# Fitting a nanobody to a cyanobacterial GST-domain protein

A surface that mixes greasy side chains with hydroxyls and charges poses an awkward chemical problem. A binder must cover the nonpolar parts closely, yet every polar group it buries gives up water and needs a partner in return. The site here, on a GST N-terminal domain-containing protein from Cyanophyceae, is such a surface, made of helices and nearby loops. The binder is a nanobody of 119 residues.

Target sequence: MIANLSPFCMKVETFMQMASIPYEIHETLSARQAPQKKLPYILHQDKAVPDSQQIIEYLTSTFSVRLDAHLGEEQLAIGHAIRVMLEERLRWCIVYSRWLDPVCWSAFETIVISSLSQPYRAIFPVLARQRKQKIRQTLYANGIGRFTPTEIYQFGQKDITALASILNGSTYLFGDQPSSFDATVYAFLANLIDVPIPCPLNDMARQNKRLREYCQRMRHLYSI

Starting nanobody sequence: EVQLVESGGGVVQPGGSLRLSCAASGSLLDALFVAWYRQAPGKQRELVALIQRNGKPNSADSVKGRFTISRVNAKDTVYLQMNSLRPEDTALYYCYMLYLKDKEYPHYWGQGTLVTVSS

The two are predicted to dock like this:
Amino acid sequence: MIANLSPFCMKVETFMQMASIPYEIHETLSARQAPQKKLPYILHQDKAVPDSQQIIEYLTSTFSVRLDAHLGEEQLAIGHAIRVMLEERLRWCIVYSRWLDPVCWSAFETIVISSLSQPYRAIFPVLARQRKQKIRQTLYANGIGRFTPTEIYQFGQKDITALASILNGSTYLFGDQPSSFDATVYAFLANLIDVPIPCPLNDMARQNKRLREYCQRMRHLYSI
Amino acid sequence: EVQLVESGGGVVQPGGSLRLSCAASGSLLDALFVAWYRQAPGKQRELVALIQRNGKPNSADSVKGRFTISRVNAKDTVYLQMNSLRPEDTALYYCYMLYLKDKEYPHYWGQGTLVTVSS
């Protein structure tokens, strides 16, 4: 499990906590055995369910989760748009920051190594170099990797600012009742605010009082 | 609690040099990394340089080749050597340290030292 999948793993855990679904965590450094070769996935009664959003939809159907029952058609559409903005744009800004910005990578690398046991600590530099090359190719193909670092951070700032404006002091994304979309919102904000990485996106999010208060509320309520 | 005290700021002409110091009240050997930030008037604070526990330094692209971060563990002090200074380097410079303690990541900021580059 590599840091670029951390928001999606946290999204699934946050959803399961919000829905009161019991679970156990099994950590891995490799996605080779995972469905679609990606993390996270879940095992439920010997069924493997890949992809964080497919997991949430599976759990919602399987456990009759009603987190979104109060949302109208327009709110569901807005929630989808916000989720895609975070998962398909801000995500890549975070990936750039953590893996390819040399100063930010230096901080991120140190934190990751500090959490590894000795056998994995020794091989991590080799695995990380291979991962960085694949990430560089992925970002270039995506297009965001063709922009300057300053431009990439400006894109991330716009997404963080847009999210902050939509939250606008509300308890949850859509008012006083939580929804499944708060799992994604919290996962991405906590990955910026509650992770001690001294990087531009993290600093931008930390400077926003309303975003910090949102993360504090979600952390307190759901013990994550 | 760790206290960080920056020093070495001042006024310098363009093209000049300054050396900033950050003295820590705690052991540098326990810090995962130390970083220098700067904040110019009206701008957001930006990361300038970082040095890992093992001594590996990195500088931001905006100062690469001109600024060098280093550490002297015996003095619990980190330095920022600033060469070929430009007016846009004018800012308040801050030291930041990240520690690992009891599975937590405590972090500390200094008060800052002012660097002014003017003719």
């Amino acid at each position: 499990m590599i840091a670029n999948l951390s928001p999606f793993c946290m999204k699934v855990e946050t959803f399961m906590q919000m829905a009161s679904i019991p679970y156990e965590i099994h950590e891995t450094l490799s996605a080779r055995q995972a469905p679609q070769k990606k993390l996270p996935y879940i095992l439920h009664q010997d069924k493997a369910v890949p992809d964080s959003q497919q997991i949430i939809e599976y759990l919602t159907s399987t456990f009759s989760v009603r987190l979104d029952a109060h949302l109208g058609e327009e709110q569901l559409a807005i929630g989808h748009a916000i989720r895609v903005m975070l998962e398909e744009r801000l995500r890549w800004c975070i990936v750039y920051s953590r893996w390819l910005d040399p100063v930010c990578w230096s901080a991120f690398e140190t934190i990751v190594i500090s959490s590894l046991s000795q056998p994995y600590r020794a091989i991590f530099p080799v695995l990380a170099r291979q991962r960085k090359q694949k990430i560089r190719q992925t970002l270039y193909a995506n297009g965001i990797g063709r922009f300057t670092p300053t431009e990439i951070y400006q894109f991330g700032q716009k997404d963080i600012t847009a999210l902050a404006s939509i939250l606008n002091g509300s308890t949850y994304l859509f008012g006083d009742q939580p929804s499944s979309f708060d799992a994604t919102v919290y996962a991405f904000l906590a990955n910026l605010i509650d992770v001690p990485i001294p990087c531009p996106l993290n600093d931008m999010a930390r400077q926003n009082k309303r975003l910090r208060e949102y993360c504090q509320r979600m952390r307190h309520l759901y013990s994550i | 609690e760790v206290q960080l005290v920056e020093s070495g700021g001042g006024v310098v002409q363009p093209g000049g040099s300054l050396r900033l110091s950050c003295a820590a009240s705690g052991s540098l050997l326990d810090a995962l990394f130390v970083a220098w930030y700067r904040q110019a008037p009206g701008k957001q604070r930006e990361l300038v340089a970082l040095i890992q526990r093992n001594g590996k330094p990195n500088s931001a692209d905006s100062v690469k080749g001109r600024f060098t971060i280093s550490r002297v563990n015996a003095k619990d002090t980190v330095y920022l050597q600033m060469n070929s200074l430009r007016p846009e380097d004018t800012a308040l410079y801050y030291c930041y340290m990240l520690y690992l303690k009891d599975k937590e990541y405590p972090h500390y900021w200094g008060q800052g030292t002012l660097v002014t580059v003017s003719s």

Nothing here has been tested at the bench: the structures and all changes in binding are a model's predictions. Residues are numbered sequentially along each chain, not by an antibody scheme. Each candidate carries replacements chosen by a script and is compared with the incumbent, the best design so far.

In the starting complex, the nanobody's three binding loops (CDR1, CDR2 and CDR3) meet a helical stretch of the target from V103 to S114, along with the target's loop prolines P196 and P198. The nanobody's framework takes part too, with Y37 hydrogen bonding to the target's D203.

## Candidate 1: N58Y and Y105W

Two nanobody side chains grow at once. N58 in CDR2, which rests against the target's V103, becomes tyrosine. Y105 in CDR3, which lies on the target's I111 and P196 and hydrogen bonds to S114, becomes tryptophan.

Predicted binding is much weaker, and the starting design remains the incumbent. The model cannot place this nanobody with confidence, so there are no new contacts to read. Added bulk or the loss of the tyrosine hydroxyl could be responsible, but the pair does not reveal which replacement matters.

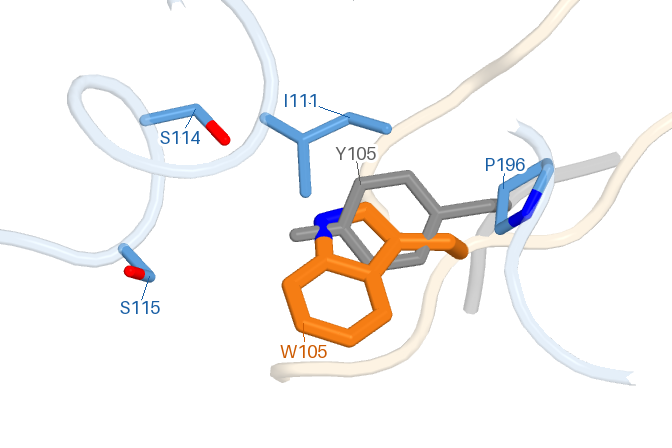
Y105W beside target I111, S114, S115 and P196, with the old side chain gray, the new one orange and target residues blue. Each close-up shows one of several predicted models, with close polar atoms joined by dashes; the text follows the consensus of the predictions, so the two can differ.

## Candidate 2: L32Y

L32 in CDR1 sits against the target's T110 and S114, one helical turn apart. Tyrosine exchanges its branched aliphatic side chain for a longer aromatic one with a hydroxyl tip.

By the model, this candidate is far less likely to bind, and it is set aside. No reliable pose emerges. A rigid ring may simply be a poor match for the stretch of helix that leucine covers.

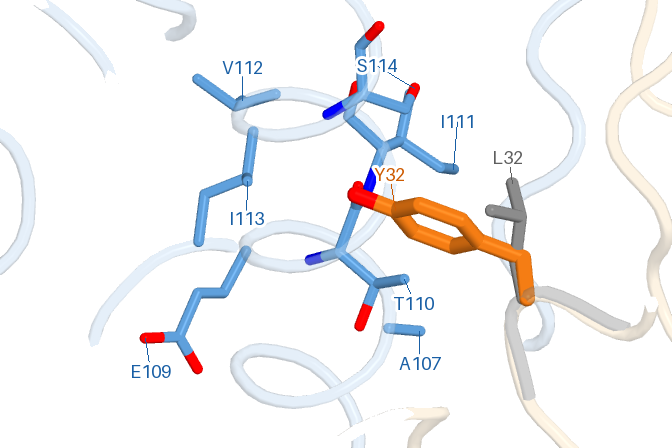
L32Y superimposed on the incumbent's pose, with target A107 and E109 through S114.

## Candidate 3: Q52T and K101R

Q52 in CDR2 touches the target's S106 and hydrogen bonds to its backbone, as well as to the side chains of S106, E109 and T110. It is shortened to threonine. K101 in CDR3, which has no lasting contact with the target, becomes arginine.

Predicted affinity is higher, and both replacements pass into the new incumbent. T52 still leans on S106 but makes none of the glutamine's hydrogen bonds, while R101 also lacks a steady contact. Elsewhere, the backbone of nanobody R45 gains a hydrogen bond to the target's Q207, and nanobody L50 trades the target's A107 for P198. Nanobody Y96 and Y37 lose, respectively, their packing and their backbone hydrogen bond with P198.

The shorter side chain may let the nanobody settle differently, although neither replacement is tested alone. Evidently a design can shed hydrogen bonds and still improve in the model.

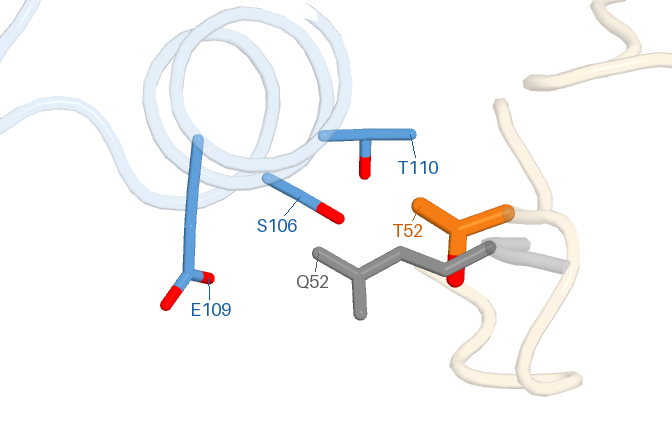
Q52T with target S106, E109 and T110.

## Candidate 4: N58Y

The CDR2 asparagine next to the target's V103 again becomes tyrosine, this time with no accompanying change.

The result is a much poorer predicted binder with no trustworthy pose, and the incumbent stays. A ring beside a valine sounds like good hydrophobic chemistry, but there may be too little room for one. N58Y could thus account for the result of candidate 1, which leaves the effect of Y105W unknown.

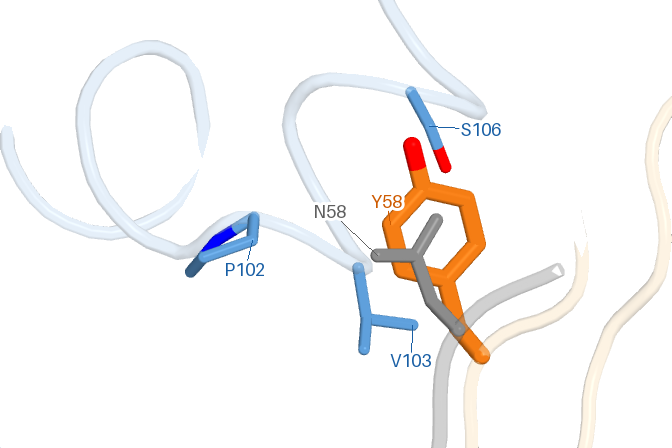
N58Y with target P102, V103 and S106.

## Candidate 5: L32E

Glutamate replaces the CDR1 leucine that covers the target's T110 and S114, offering a carboxylate to two hydroxyl-bearing residues.

This replacement is predicted to be very harmful and is dropped. The model again finds no convincing arrangement for the complex. A charge is costly to strip of water, and the hydroxyls may not repay that cost. Taken with the tyrosine result, this suggests that the spot prefers a nonpolar side chain of moderate size.

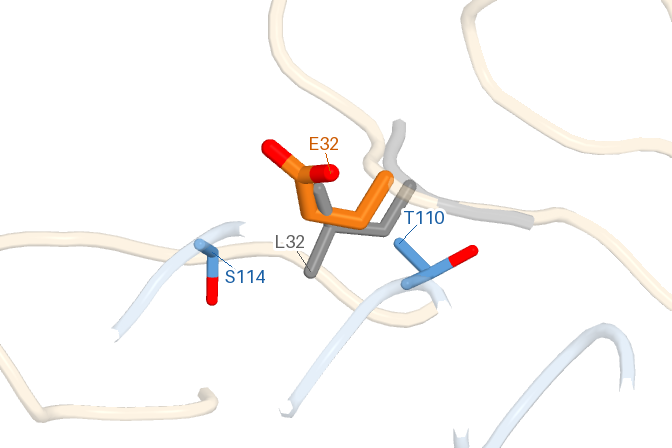
L32E with target T110 and S114.

## Candidate 6: H107E

The nanobody's H107, in CDR3, makes no consistent contact with the target. Glutamate puts a negative charge in its place.

Predicted binding is stronger, so this candidate becomes the incumbent. E107 lies against the target's P196 and forms a salt bridge with R206. Meanwhile nanobody F33 loses contact with the target's I111 and P198, and Y37 also comes off P198.

The charge pair is the likely source of the gain, apparently outweighing the lost packing. Unlike the glutamate tried at position 32, this one has an identifiable positive partner, and its methylene groups can rest on a proline ring.

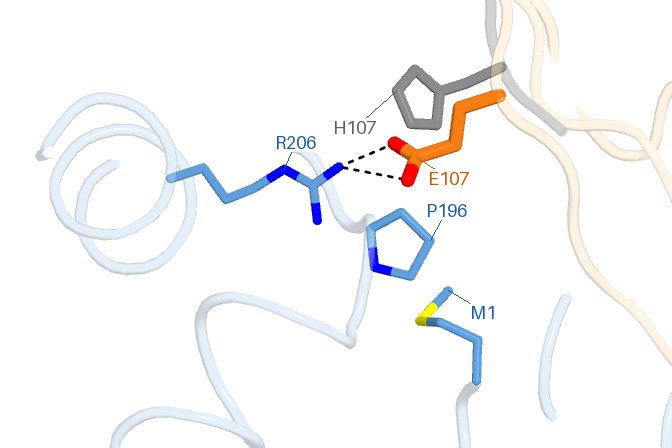
H107E with target M1, P196 and R206.

## Candidate 7: F33I

In the incumbent, F33 of CDR1 contacts only the target's A107. Isoleucine keeps the position hydrophobic but is smaller and branches close to the backbone.

The model rates this a better binder, and F33I is carried forward. I33 reaches I111 and P198 as well as A107, bridging the target's helix and loop. In the nanobody framework, Y37 now packs against the target's P198 and D203, and Q44 meets Q207.

Here the smaller side chain touches more of the target. Its shape probably fits between these nonpolar residues better than a flat ring does, allowing the framework to sit closer.

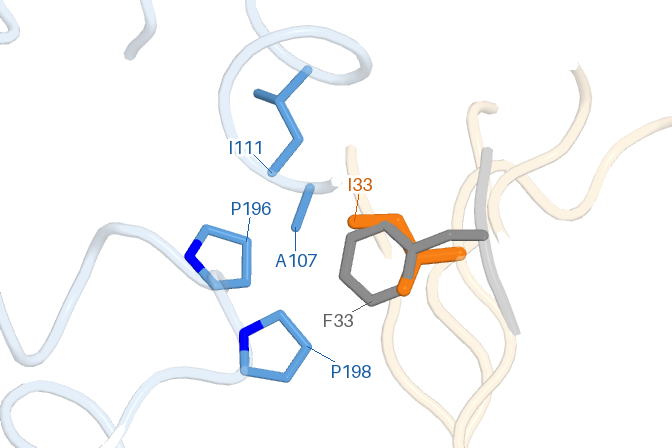
F33I with target A107, I111, P196 and P198.

## Candidate 8: N58F

Phenylalanine, essentially tyrosine without the hydroxyl, takes the place of nanobody N58 beside the target's V103.

Predicted affinity is lower, and the incumbent is kept. This time there is a pose to inspect, in which F58 spreads across the target's P102, V103 and S106. The wider contact brings no benefit, perhaps because the ring fits only with some strain. The penalty is milder than for tyrosine, but the incumbent has changed in between, so the hydroxyl may not be the whole difference.

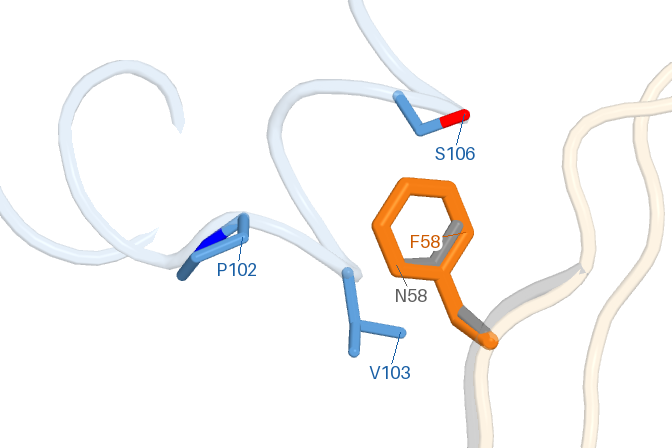
N58F with target P102, V103 and S106.

## Candidate 9: N58D and E107D

Two nanobody positions become aspartate. N58, against the target's V103, keeps its size and gains a charge. E107, which touches the target's P196 and pairs with R206, keeps its charge and loses one methylene.

The pair is far less likely to bind, by the model, and neither replacement is retained. With no dependable pose, two explanations stay open: D58 may press a charge against a nonpolar valine, or D107 may fall short of the arginine. Conservative-looking changes can still carry a heavy predicted cost.

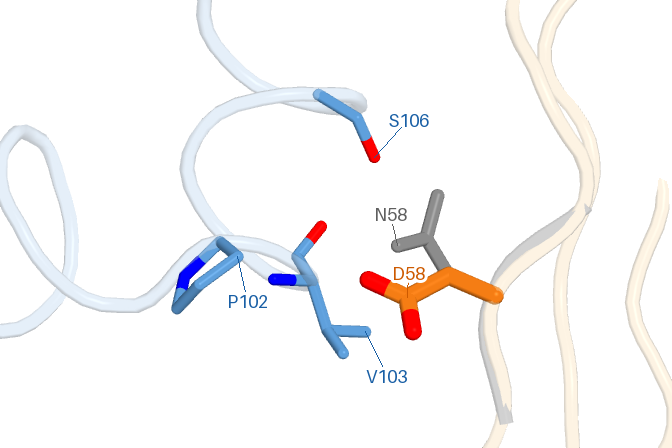
N58D superimposed on the incumbent's pose, with target P102, V103 and S106.

## Candidate 10: N58W

Tryptophan, the largest side chain, replaces the nanobody asparagine that touches the target's V103.

Predicted binding falls sharply, leaving the incumbent in place, and the model settles on no clear pose. All three aromatic residues tried here fare worse than asparagine, which is consistent with limited space at this end of the target's helix.

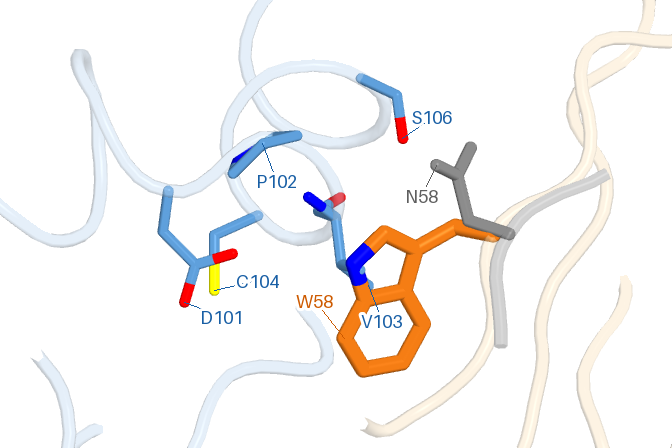
N58W superimposed on the incumbent's pose, with target D101, P102, V103, C104 and S106.

## Candidate 11: L98F

L98 in CDR3 packs against the target's I111 and P196. Phenylalanine is similarly hydrophobic, but larger and flatter.

The replacement makes a far poorer predicted binder and is discarded. F98 touches the same two target residues, so the contacts do not explain the drop. A mismatch in shape is one possibility.

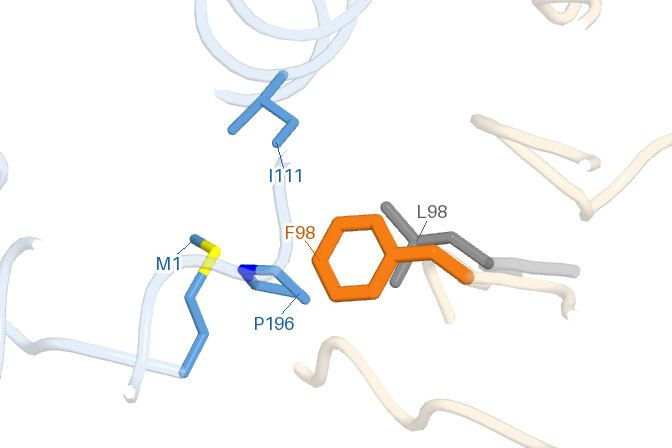
L98F with target M1, I111 and P196.

## Candidate 12: Y96M and E107L

Both replacements are in CDR3. Y96, which only grazes the target's P196 and R206, becomes a flexible methionine. E107, which rests on P196 and holds the salt bridge to R206, becomes leucine.

Together they are predicted to be harmful, and the incumbent stands. M96 finds the target's P198 and nanobody Y105 gains contact with P196, but L107 has no stable contact at all. Losing the salt bridge plausibly costs more than the new packing returns, though the effect of Y96M alone is unknown.

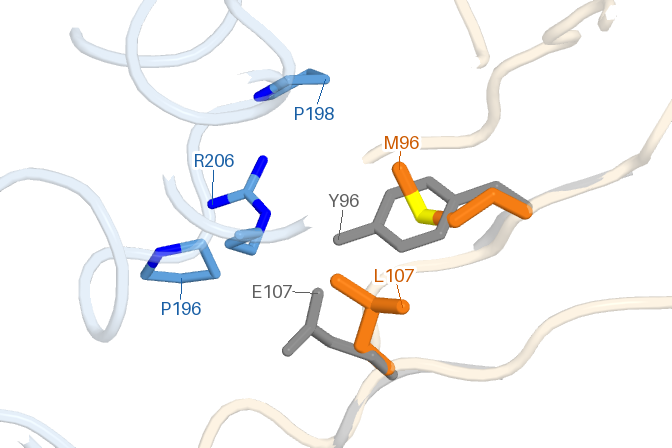
Y96M and E107L with target P196, P198 and R206.

## Candidate 13: T52R

In the incumbent, T52 of CDR2 nestles against the target's S106 and T110. Arginine brings a long, positively charged side chain near the target's E109.

Predicted affinity is much lower, so threonine stays. R52 does form a salt bridge with E109, but the packing against S106 and T110 is gone. An exposed charge pair competes with water, and it may be worth less here than the close fit of a short side chain.

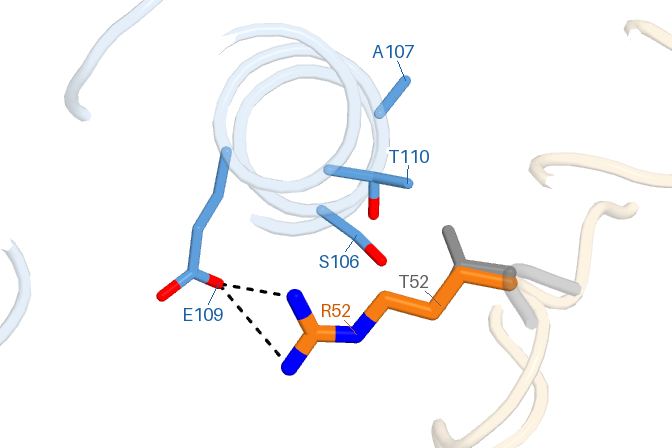
T52R with target S106, A107, E109 and T110.

## Candidate 14: E107K

Lysine reverses the charge of nanobody E107, the residue that lies on the target's P196 and pairs with R206.

This candidate is less likely to bind, by the model, and is not kept. K107 still touches P196, and nanobody Y96 and Y105 pick up the target's P198 and P196, respectively. The salt bridge, however, disappears, and a positive charge now sits near the arginine. As a single replacement, this supports the inference that the negative charge is what makes E107 useful.

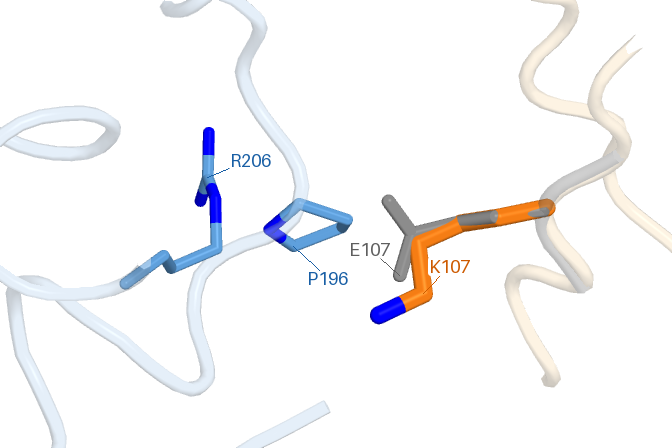
E107K with target P196 and R206.

## Candidate 15: T52K

Nanobody T52, in contact with the target's S106 and T110, becomes lysine, a slimmer cation than arginine.

Predicted binding is far weaker, and the incumbent is unchanged. K52 pairs with the target's E109 and gives up both of threonine's contacts. Nanobody I33 gains the target's T110, while L50 slips off P198. Two different cations form the same bridge and both fare badly, suggesting that compactness matters more at this position than reaching E109.

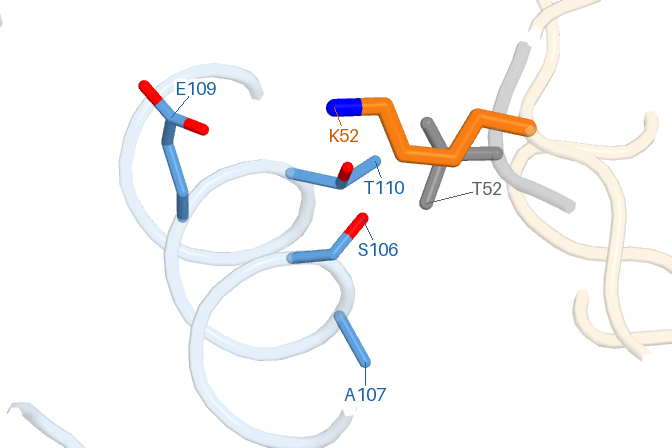
T52K with target S106, A107, E109 and T110.

## Candidate 16: L32Y

Tyrosine again replaces the CDR1 leucine on the target's T110 and S114, now in a nanobody that also carries T52, R101, E107 and I33.

Once more the replacement is predicted to be very harmful, and leucine is retained. A pose is available this time, with Y32 touching the same two residues and nanobody L50 losing the target's P198. The ring may nudge the nanobody out of its seat, though so small a contact change does not fully explain so large a drop.

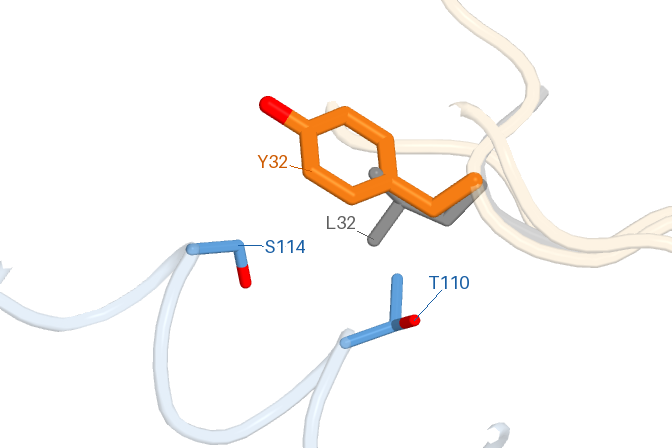
L32Y with target T110 and S114.

## The resulting design

The best design overall is candidate 7, which carries F33I, Q52T, K101R and H107E. Its predicted binding is much stronger than that of the starting nanobody, and the model is confident of its interface.

Final nanobody sequence: EVQLVESGGGVVQPGGSLRLSCAASGSLLDALIVAWYRQAPGKQRELVALITRNGKPNSADSVKGRFTISRVNAKDTVYLQMNSLRPEDTALYYCYMLYLRDKEYPEYWGQGTLVTVSS

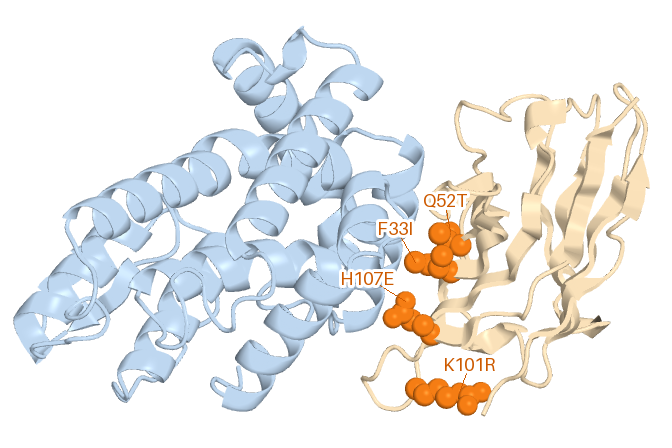
The final complex, with the target pale blue, the nanobody pale orange and the side chains that differ from the start as orange spheres.

## What this target wants from a binder

The predictions favor medium-sized aliphatic side chains at the heart of the interface. Nanobody L32 covers the target's T110 and S114, I33 joins A107, I111 and P198, and L98 lies on I111 and P196. At each of these positions, the aromatic alternative is a poorer predicted binder.

In CDR2, the model prefers compact, neutral residues: T52 against the target's S106 and T110, and N58 against V103. The one charged addition with clear support is nanobody E107, facing the target's R206.

Other nanobody residues complete the modelled interface, although none is varied alone. L47 and L50 cover the target's P198, Y37 hydrogen bonds to D203, Q44 and the R45 backbone meet Q207, and Y105 touches M1 and I111 while hydrogen bonding to S114.

The predictions argue against rings at nanobody positions 32, 58 and 98, a carboxylate at 32, long cations at 52 and charge reversal at 107. On this surface, an extra contact or salt bridge appears to help only when the side chain making it also fits.